Student: What are we starting from, and how does it sit?

The target, a lipocalin-like domain-containing protein from Acidobacteriota: MKIRYLFQLLILTAAAAMSGYAQTDINGTWATGGMSMIGDRNTVTGSVTPSNGNTQKYQFGGDGRFSFVGYLQSTQYGCTTALFNDKQGKYSIEGSTLTLTPSKNFWRQTFSCSPASNKERNYTLERETYDITTKTDEYGKLFICLANEKGETCYRKEK

The starting design, a 75-residue minibinder: QKFRVVIDGEDFEPVEHFKDLAPEVLAIAKKSPEAGLKLARQYQSFFVQNNPDLVLEEYEDDDGTVVVRLRPRGQ

Predicted structure:
Amino acid sequence: MKIRYLFQLLILTAAAAMSGYAQTDINGTWATGGMSMIGDRNTVTGSVTPSNGNTQKYQFGGDGRFSFVGYLQSTQYGCTTALFNDKQGKYSIEGSTLTLTPSKNFWRQTFSCSPASNKERNYTLERETYDITTKTDEYGKLFICLANEKGETCYRKEK
Amino acid sequence: QKFRVVIDGEDFEPVEHFKDLAPEVLAIAKKSPEAGLKLARQYQSFFVQNNPDLVLEEYEDDDGTVVVRLRPRGQ
Repeated sequence: MKIRYLFQLLILTAAAAMSGYAQTDINGTWATGGMSMIGDRNTVTGSVTPSNGNTQKYQFGGDGRFSFVGYLQSTQYGCTTALFNDKQGKYSIEGSTLTLTPSKNFWRQTFSCSPASNKERNYTLERETYDITTKTDEYGKLFICLANEKGETCYRKEK
Repeated sequence: QKFRVVIDGEDFEPVEHFKDLAPEVLAIAKKSPEAGLKLARQYQSFFVQNNPDLVLEEYEDDDGTVVVRLRPRGQ
């Protein structure tokens, strides 16, 4: 009985069980906080005006699916750049390795002062691999940190 | 303090986002180099979680001008 390739066909239903048992504690929504808008603090002689942000959100489901939303909005000298990235697909965890397999990678960009550069497109779907760790801050808030060769980003649980 | 923003990348195959975003950084930097730098840092921070499109380099030249050089990540 040749189990490796026959097991791959069965694994369309069973591999989720093996992958899912390891890391159910990442279920939920995880986000970076927006950066304080550096330019906006100086637009009104020392007044601080909350206006723009850079937010990255992951959502991991118990069904082995993920979604990701990245958003940047920045206004400088009356010109607003807005960037939006939406990824969706499947995830798996083996040990401390998180693998994302996107089935959607949508991009939108808008420039209020250069609207001819406005664009929407779907990008190629590349597998992403991270080392994942869990951290807790001094207030007891839970974070996951995703790291690869380019750096590490930590996301706070939103609940 | 003088600032100059230099954008490289004409000789690289562009990263998909750099082509449209670098001109906006340059246009803002012509009005204020500090504002252009802020936008470039926000752009770099936005992509650092997945695959940064910019490499940001800073140095001071001989006349005391701070030069901020933005280039796409190489192939």

Tutor: Two binder helices lie across the target's strands. Helix 1 runs from target Y123 past W107 and F111 to Y77, while helix 2 covers target L72 and L83. Every structure and binding outcome here is computed, not measured. We compare each candidate with the parent sequence, the best design so far.

Student: What does D20S/L21F do to the binder?

Tutor: Computed binding goes down. In the parent, D20 forms a salt bridge with target K119 and a hydrogen bond with Q109, while L21 rests on target L83 and F111. The candidate has no reliable pose. Lost charge or added bulk could be responsible, but the pair cannot be separated.

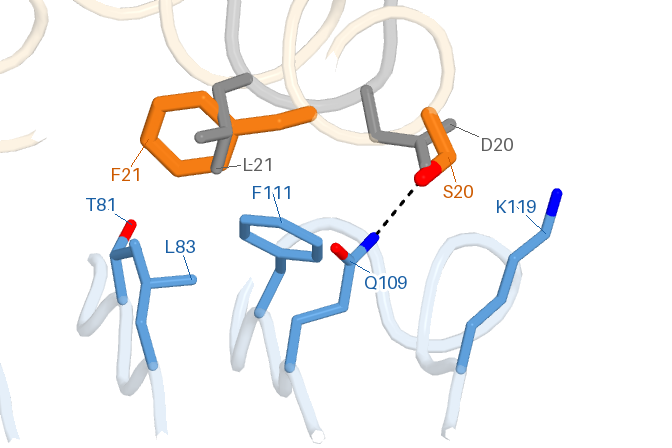
D20S/L21F near target L83, Q109, F111 and K119, with old side chains gray, new ones orange and target residues blue. Each close-up shows one of several predicted models, with close polar atoms joined by dashes; the text counts only contacts that most of the models share.

Student: And Y43W?

Tutor: It is a poorer predicted binder. Y43, on helix 2, lies against target L83. The calculation cannot place the tryptophan version with confidence, perhaps because the larger ring lacks room.

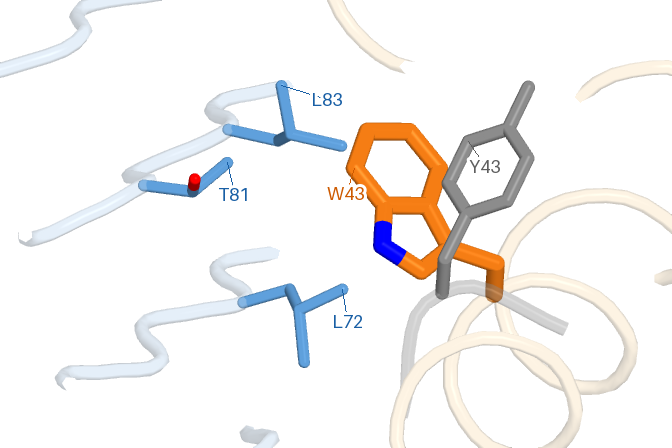
Y43W beside target L72, T81 and L83.

Student: How does D20P fare?

Tutor: The calculation disfavors it and finds no dependable pose. Proline cannot keep aspartate's polar links to target Q109 and K119, and it may also distort helix 1.

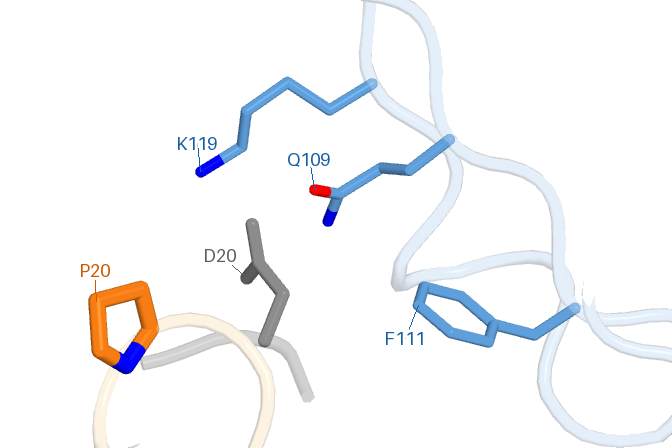
D20P with target Q109, F111 and K119.

Student: What about K31I?

Tutor: Computed binding falls. K31, late in helix 1, leans on target Y77. Lysine's long, flexible chain may reach that ring more easily than branched isoleucine, though the candidate's placement is too uncertain to tell.

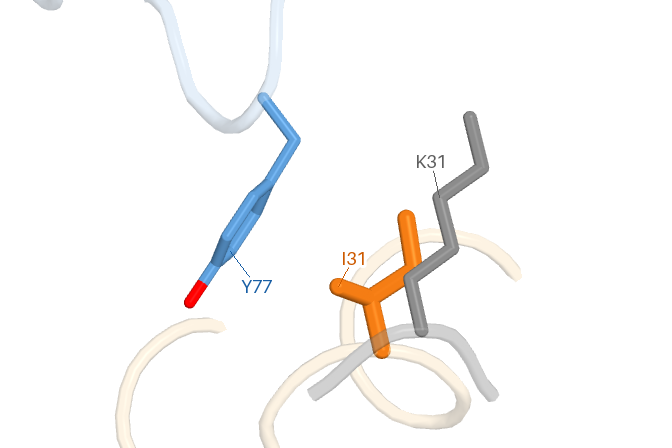
K31I next to target Y77.

Student: What happens with E16Y/N50S?

Tutor: The pair is disfavored, and the binder has no clear pose. In the parent, E16 on helix 1 touches target Y123, and N50 on helix 2 only grazes target Q56, Y58, F68 and K87. Either substitution could be at fault.

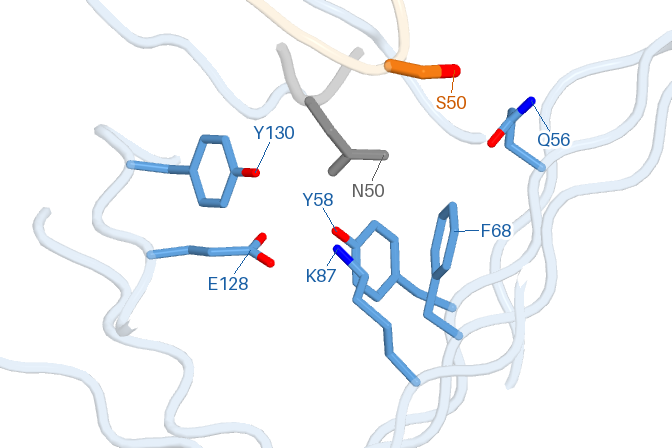
N50S, laid onto the earlier design's pose, near target Q56, Y58, F68 and K87.

Student: And F46M?

Tutor: That gives a poorer predicted binder, without a trustworthy pose. F46, on helix 2, nestles among target N54, G70, Y71, L72, L83 and W107. Methionine is also hydrophobic, but probably covers this patch less well than a flat, rigid ring.

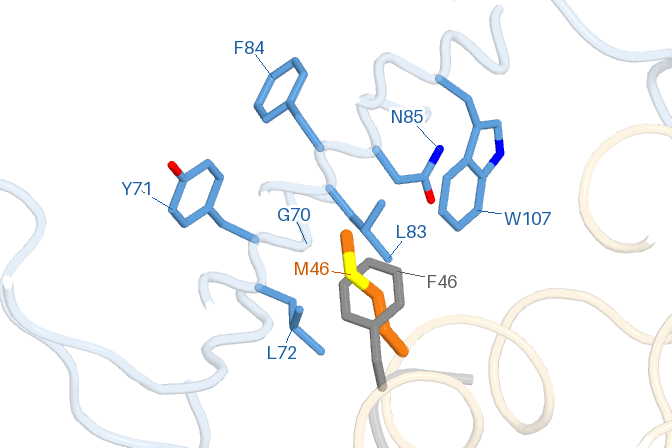
F46M among target G70, Y71, L72, L83 and W107.

Student: What does P52Y do?

Tutor: Computed binding goes up, and this becomes the parent sequence. P52, in the loop after helix 2, touched target K150. Tyrosine instead lies against target W107 and hydrogen-bonds to N105. The binder shifts, bringing its E13 to target Y123 and T124 while giving up some contacts, including the hydrogen bond from S45 to target N54. The benefit may come from both the local packing and the new placement.

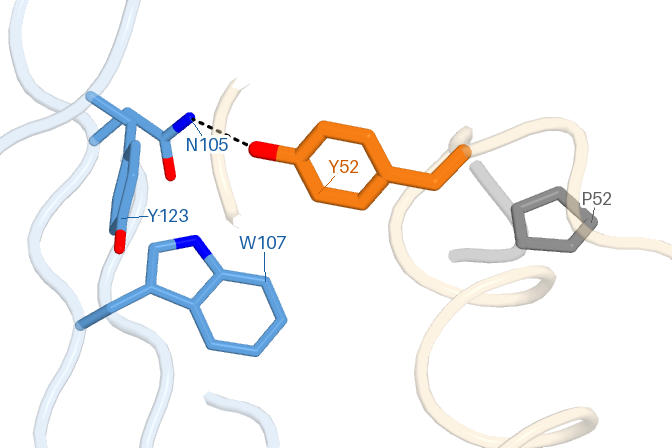
P52Y near target N105, W107 and Y123, with the old binder laid onto the new pose.

Student: How about Y52Q?

Tutor: It is disfavored, with no convincing pose. Glutamine can form hydrogen bonds, but probably offers less nonpolar surface to target W107 than tyrosine does.

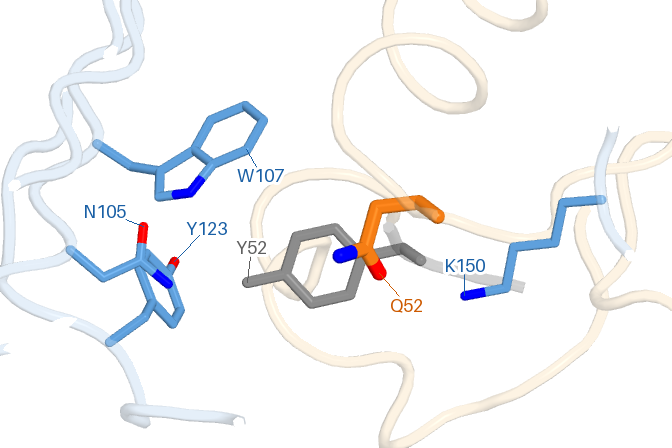
Y52Q near target N105, W107 and Y123.

Student: And E13Y/R41L?

Tutor: Computed binding drops, and the pose becomes uncertain. E13, on helix 1, hydrogen-bonds to target T124, including its backbone, whereas R41 on helix 2 has no lasting target contact. That makes E13Y the likelier cause, though it is not isolated.

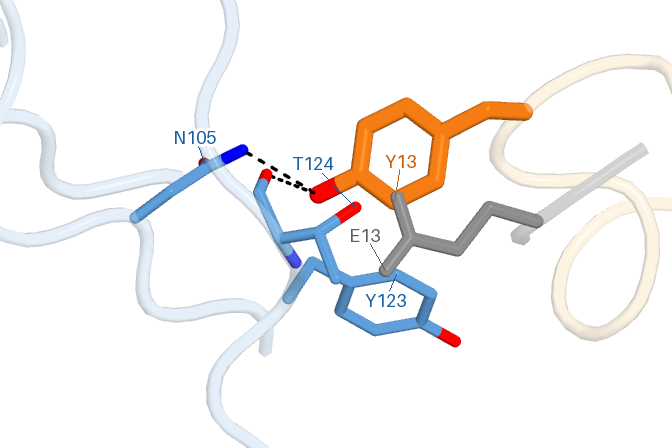
E13Y beside target N105, Y123 and T124.

Student: What comes of F46L?

Tutor: Again we get a poorer predicted binder that cannot be placed reliably. Like methionine, leucine replaces the ring lying on target G70, Y71, L72, L83 and W107. Hydrophobicity alone seems insufficient there.

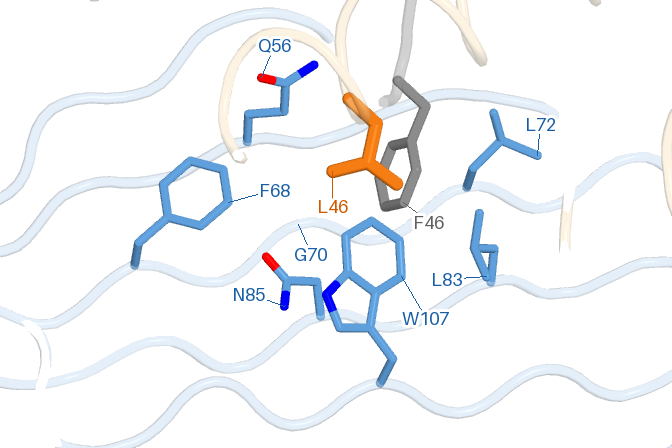
F46L among target G70, L72, L83 and W107.

Student: What about R41M?

Tutor: Computed binding is about the same, so the parent stays. Neither side chain keeps a steady hold on the target, and the charge appears dispensable.

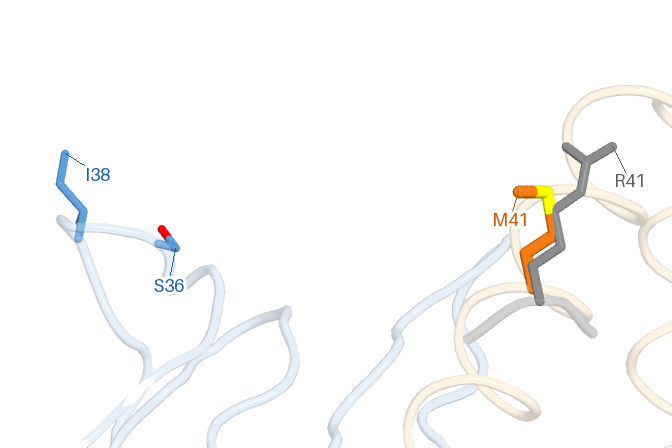
R41M with target S36 and I38.

Student: And H17V?

Tutor: The calculation is roughly indifferent, and the parent keeps histidine. H17, on helix 1, touches target W107, Q109 and Y123 and hydrogen-bonds to the latter two. Valine only touches Q109, so those hydrogen bonds may be worth little overall.

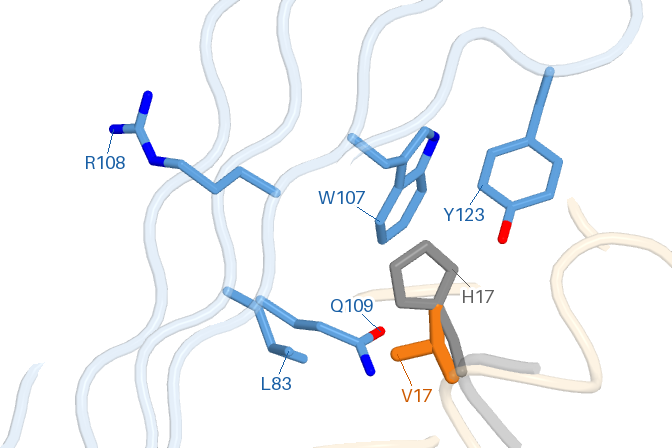
H17V near target W107, Q109 and Y123.

Student: What does R41G do?

Tutor: It leaves computed binding essentially level and is not kept. Glycine usually destabilizes helices, but no cost is evident here, and there is no persistent target contact to lose.

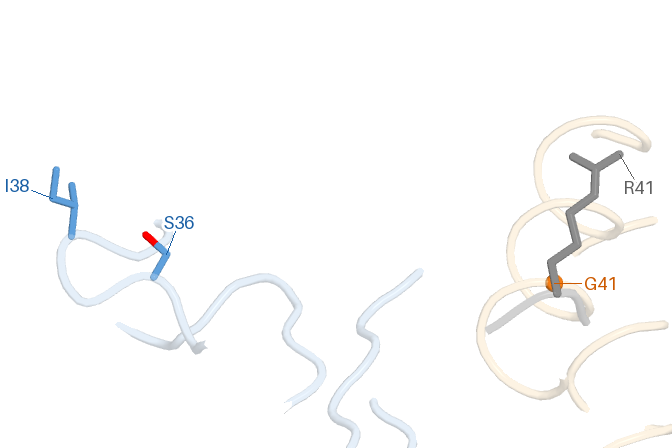
R41G with target S36 and I38.

Student: And R41K?

Tutor: It is neither favored nor disfavored, so arginine stays. Lysine also fails to engage the target. Binder D20 regains a contact with target Q109, to no clear effect.

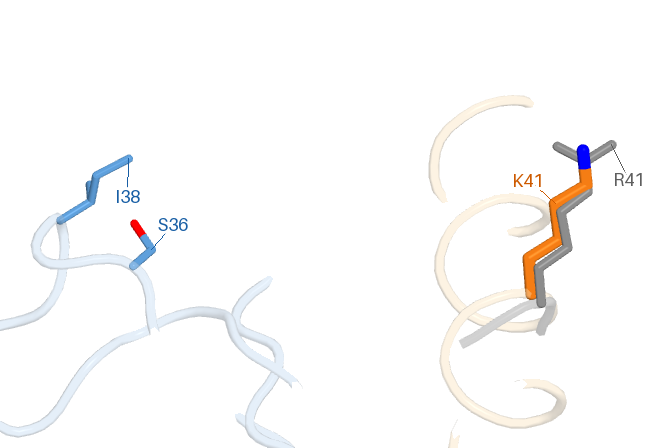
R41K with target S36 and I38.

Student: How does P14F/H17F fare?

Tutor: It is a far better predicted binder and becomes the parent sequence. F17 keeps contact with target W107, Q109 and Y123 and extends to K119, E120 and R121, with backbone hydrogen bonds to Q109 and K119. Nearby, binder E13 gains a salt bridge with target R121, and E16 a backbone hydrogen bond with K119, though D20 loses its hydrogen bond to Q109. F14 only brushes target Y123, which P14 rested on. A large ring at 17 plausibly fills space that histidine and valine leave open, but removing proline from helix 1 could also help, so the credit belongs to the pair.

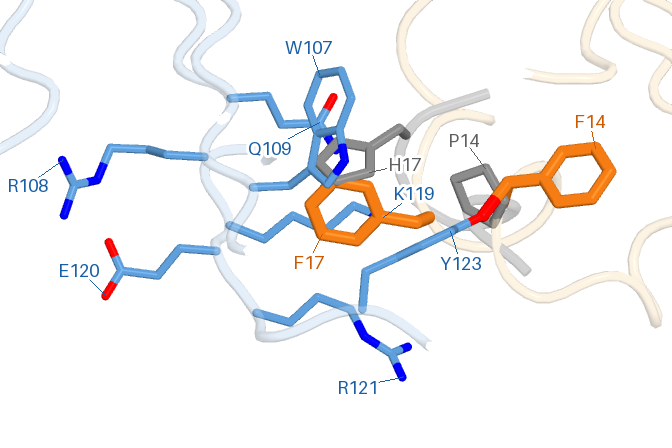
P14F/H17F among target W107, Q109, K119, R121 and Y123.

Student: What about E13L?

Tutor: Computed binding goes down sharply. Leucine still touches target Y123, but the salt bridge with R121 and the hydrogen bonds to T124 vanish. Binder F17 also loses its backbone hydrogen bonds. The glutamate seems to anchor this end of helix 1.

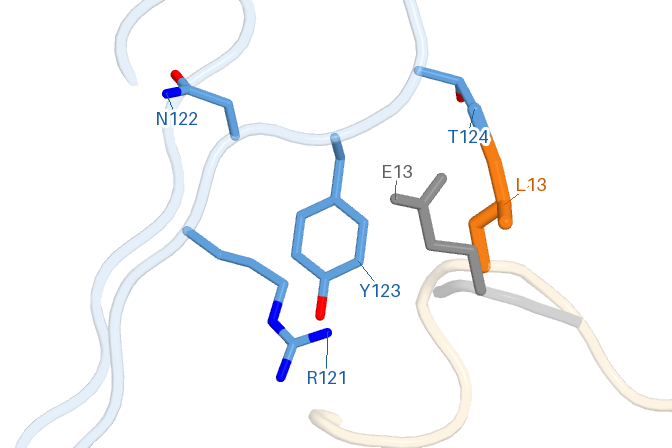
E13L beside target R121, Y123 and T124.

Student: And Y52V?

Tutor: The calculation strongly favors it, making it the new parent sequence. Valine packs against target W107, as tyrosine did. Elsewhere, binder F17 reaches target R108, E24 hydrogen-bonds to T81 and Q49 returns to T153, while E13 loosens its hold on T124 and E24 leaves F111. A compact hydrophobic side chain may let the binder settle better, though the local contact does not explain so large a gain.

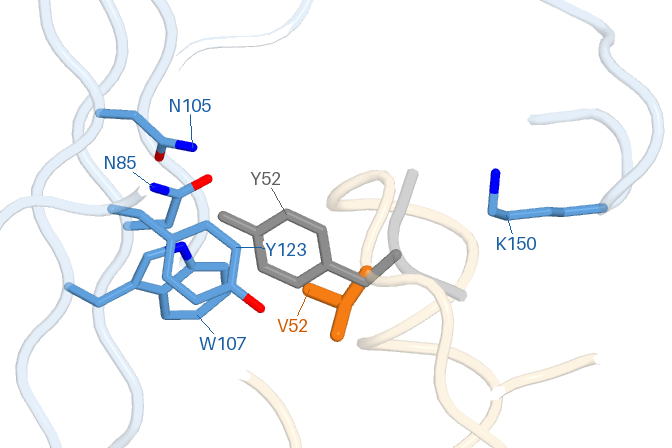
Y52V near target N105, W107 and Y123.

Student: What happens with N51D?

Tutor: Computed binding hardly moves, and the parent stays. N51, in the loop, touches target E128 and hydrogen-bonds to N148 and K150. Aspartate keeps the N148 bond and forms a salt bridge with K150, but sits near the negative E128. Attraction and repulsion may cancel.

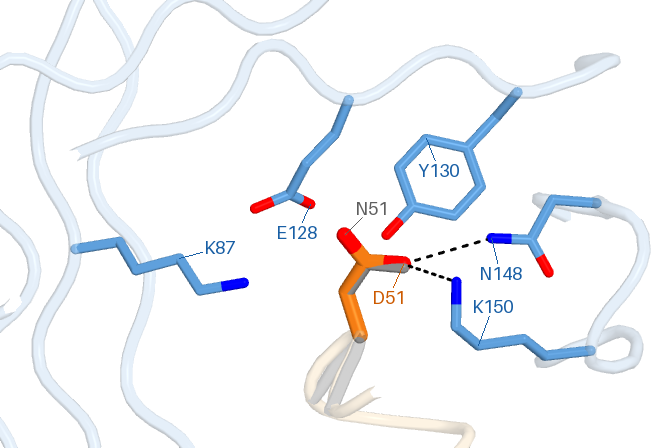
N51D among target E128, N148 and K150.

Student: Which design comes out best overall?

Tutor: The one carrying P14F/H17F/P52V relative to the start. It is a far better predicted binder, with a confidently modelled interface.

Its sequence: QKFRVVIDGEDFEFVEFFKDLAPEVLAIAKKSPEAGLKLARQYQSFFVQNNVDLVLEEYEDDDGTVVVRLRPRGQ

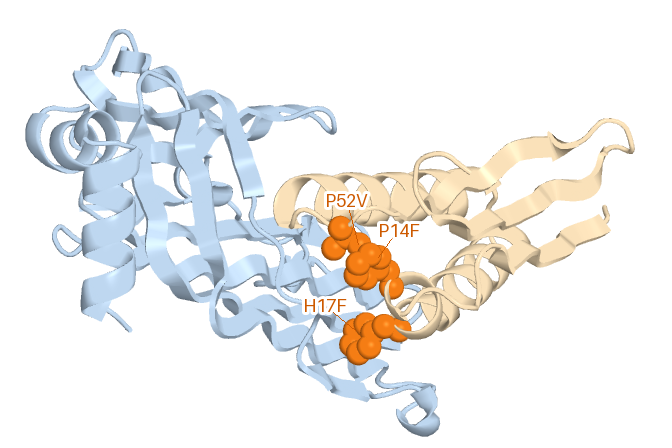
The final complex, with the target pale blue, the binder pale orange and side chains that differ from the start as orange spheres.

Student: So what does this target want from a binder?

Tutor: The predictions favor hydrophobic cover around target W107 and L83: phenylalanine at binder 46, phenylalanine at 17 together with F14, and compact valine at 52. They also favor glutamate at 13, facing target R121 and T124. D20, L21, K31 and Y43 are best retained, although L21 changes only as part of a pair. Position 41 tolerates varied side chains, and 51 takes asparagine or aspartate. The calculation disfavors methionine or leucine at 46, glutamine at 52, tryptophan at 43, isoleucine at 31, proline at 20 and, especially, leucine in place of the charge at 13.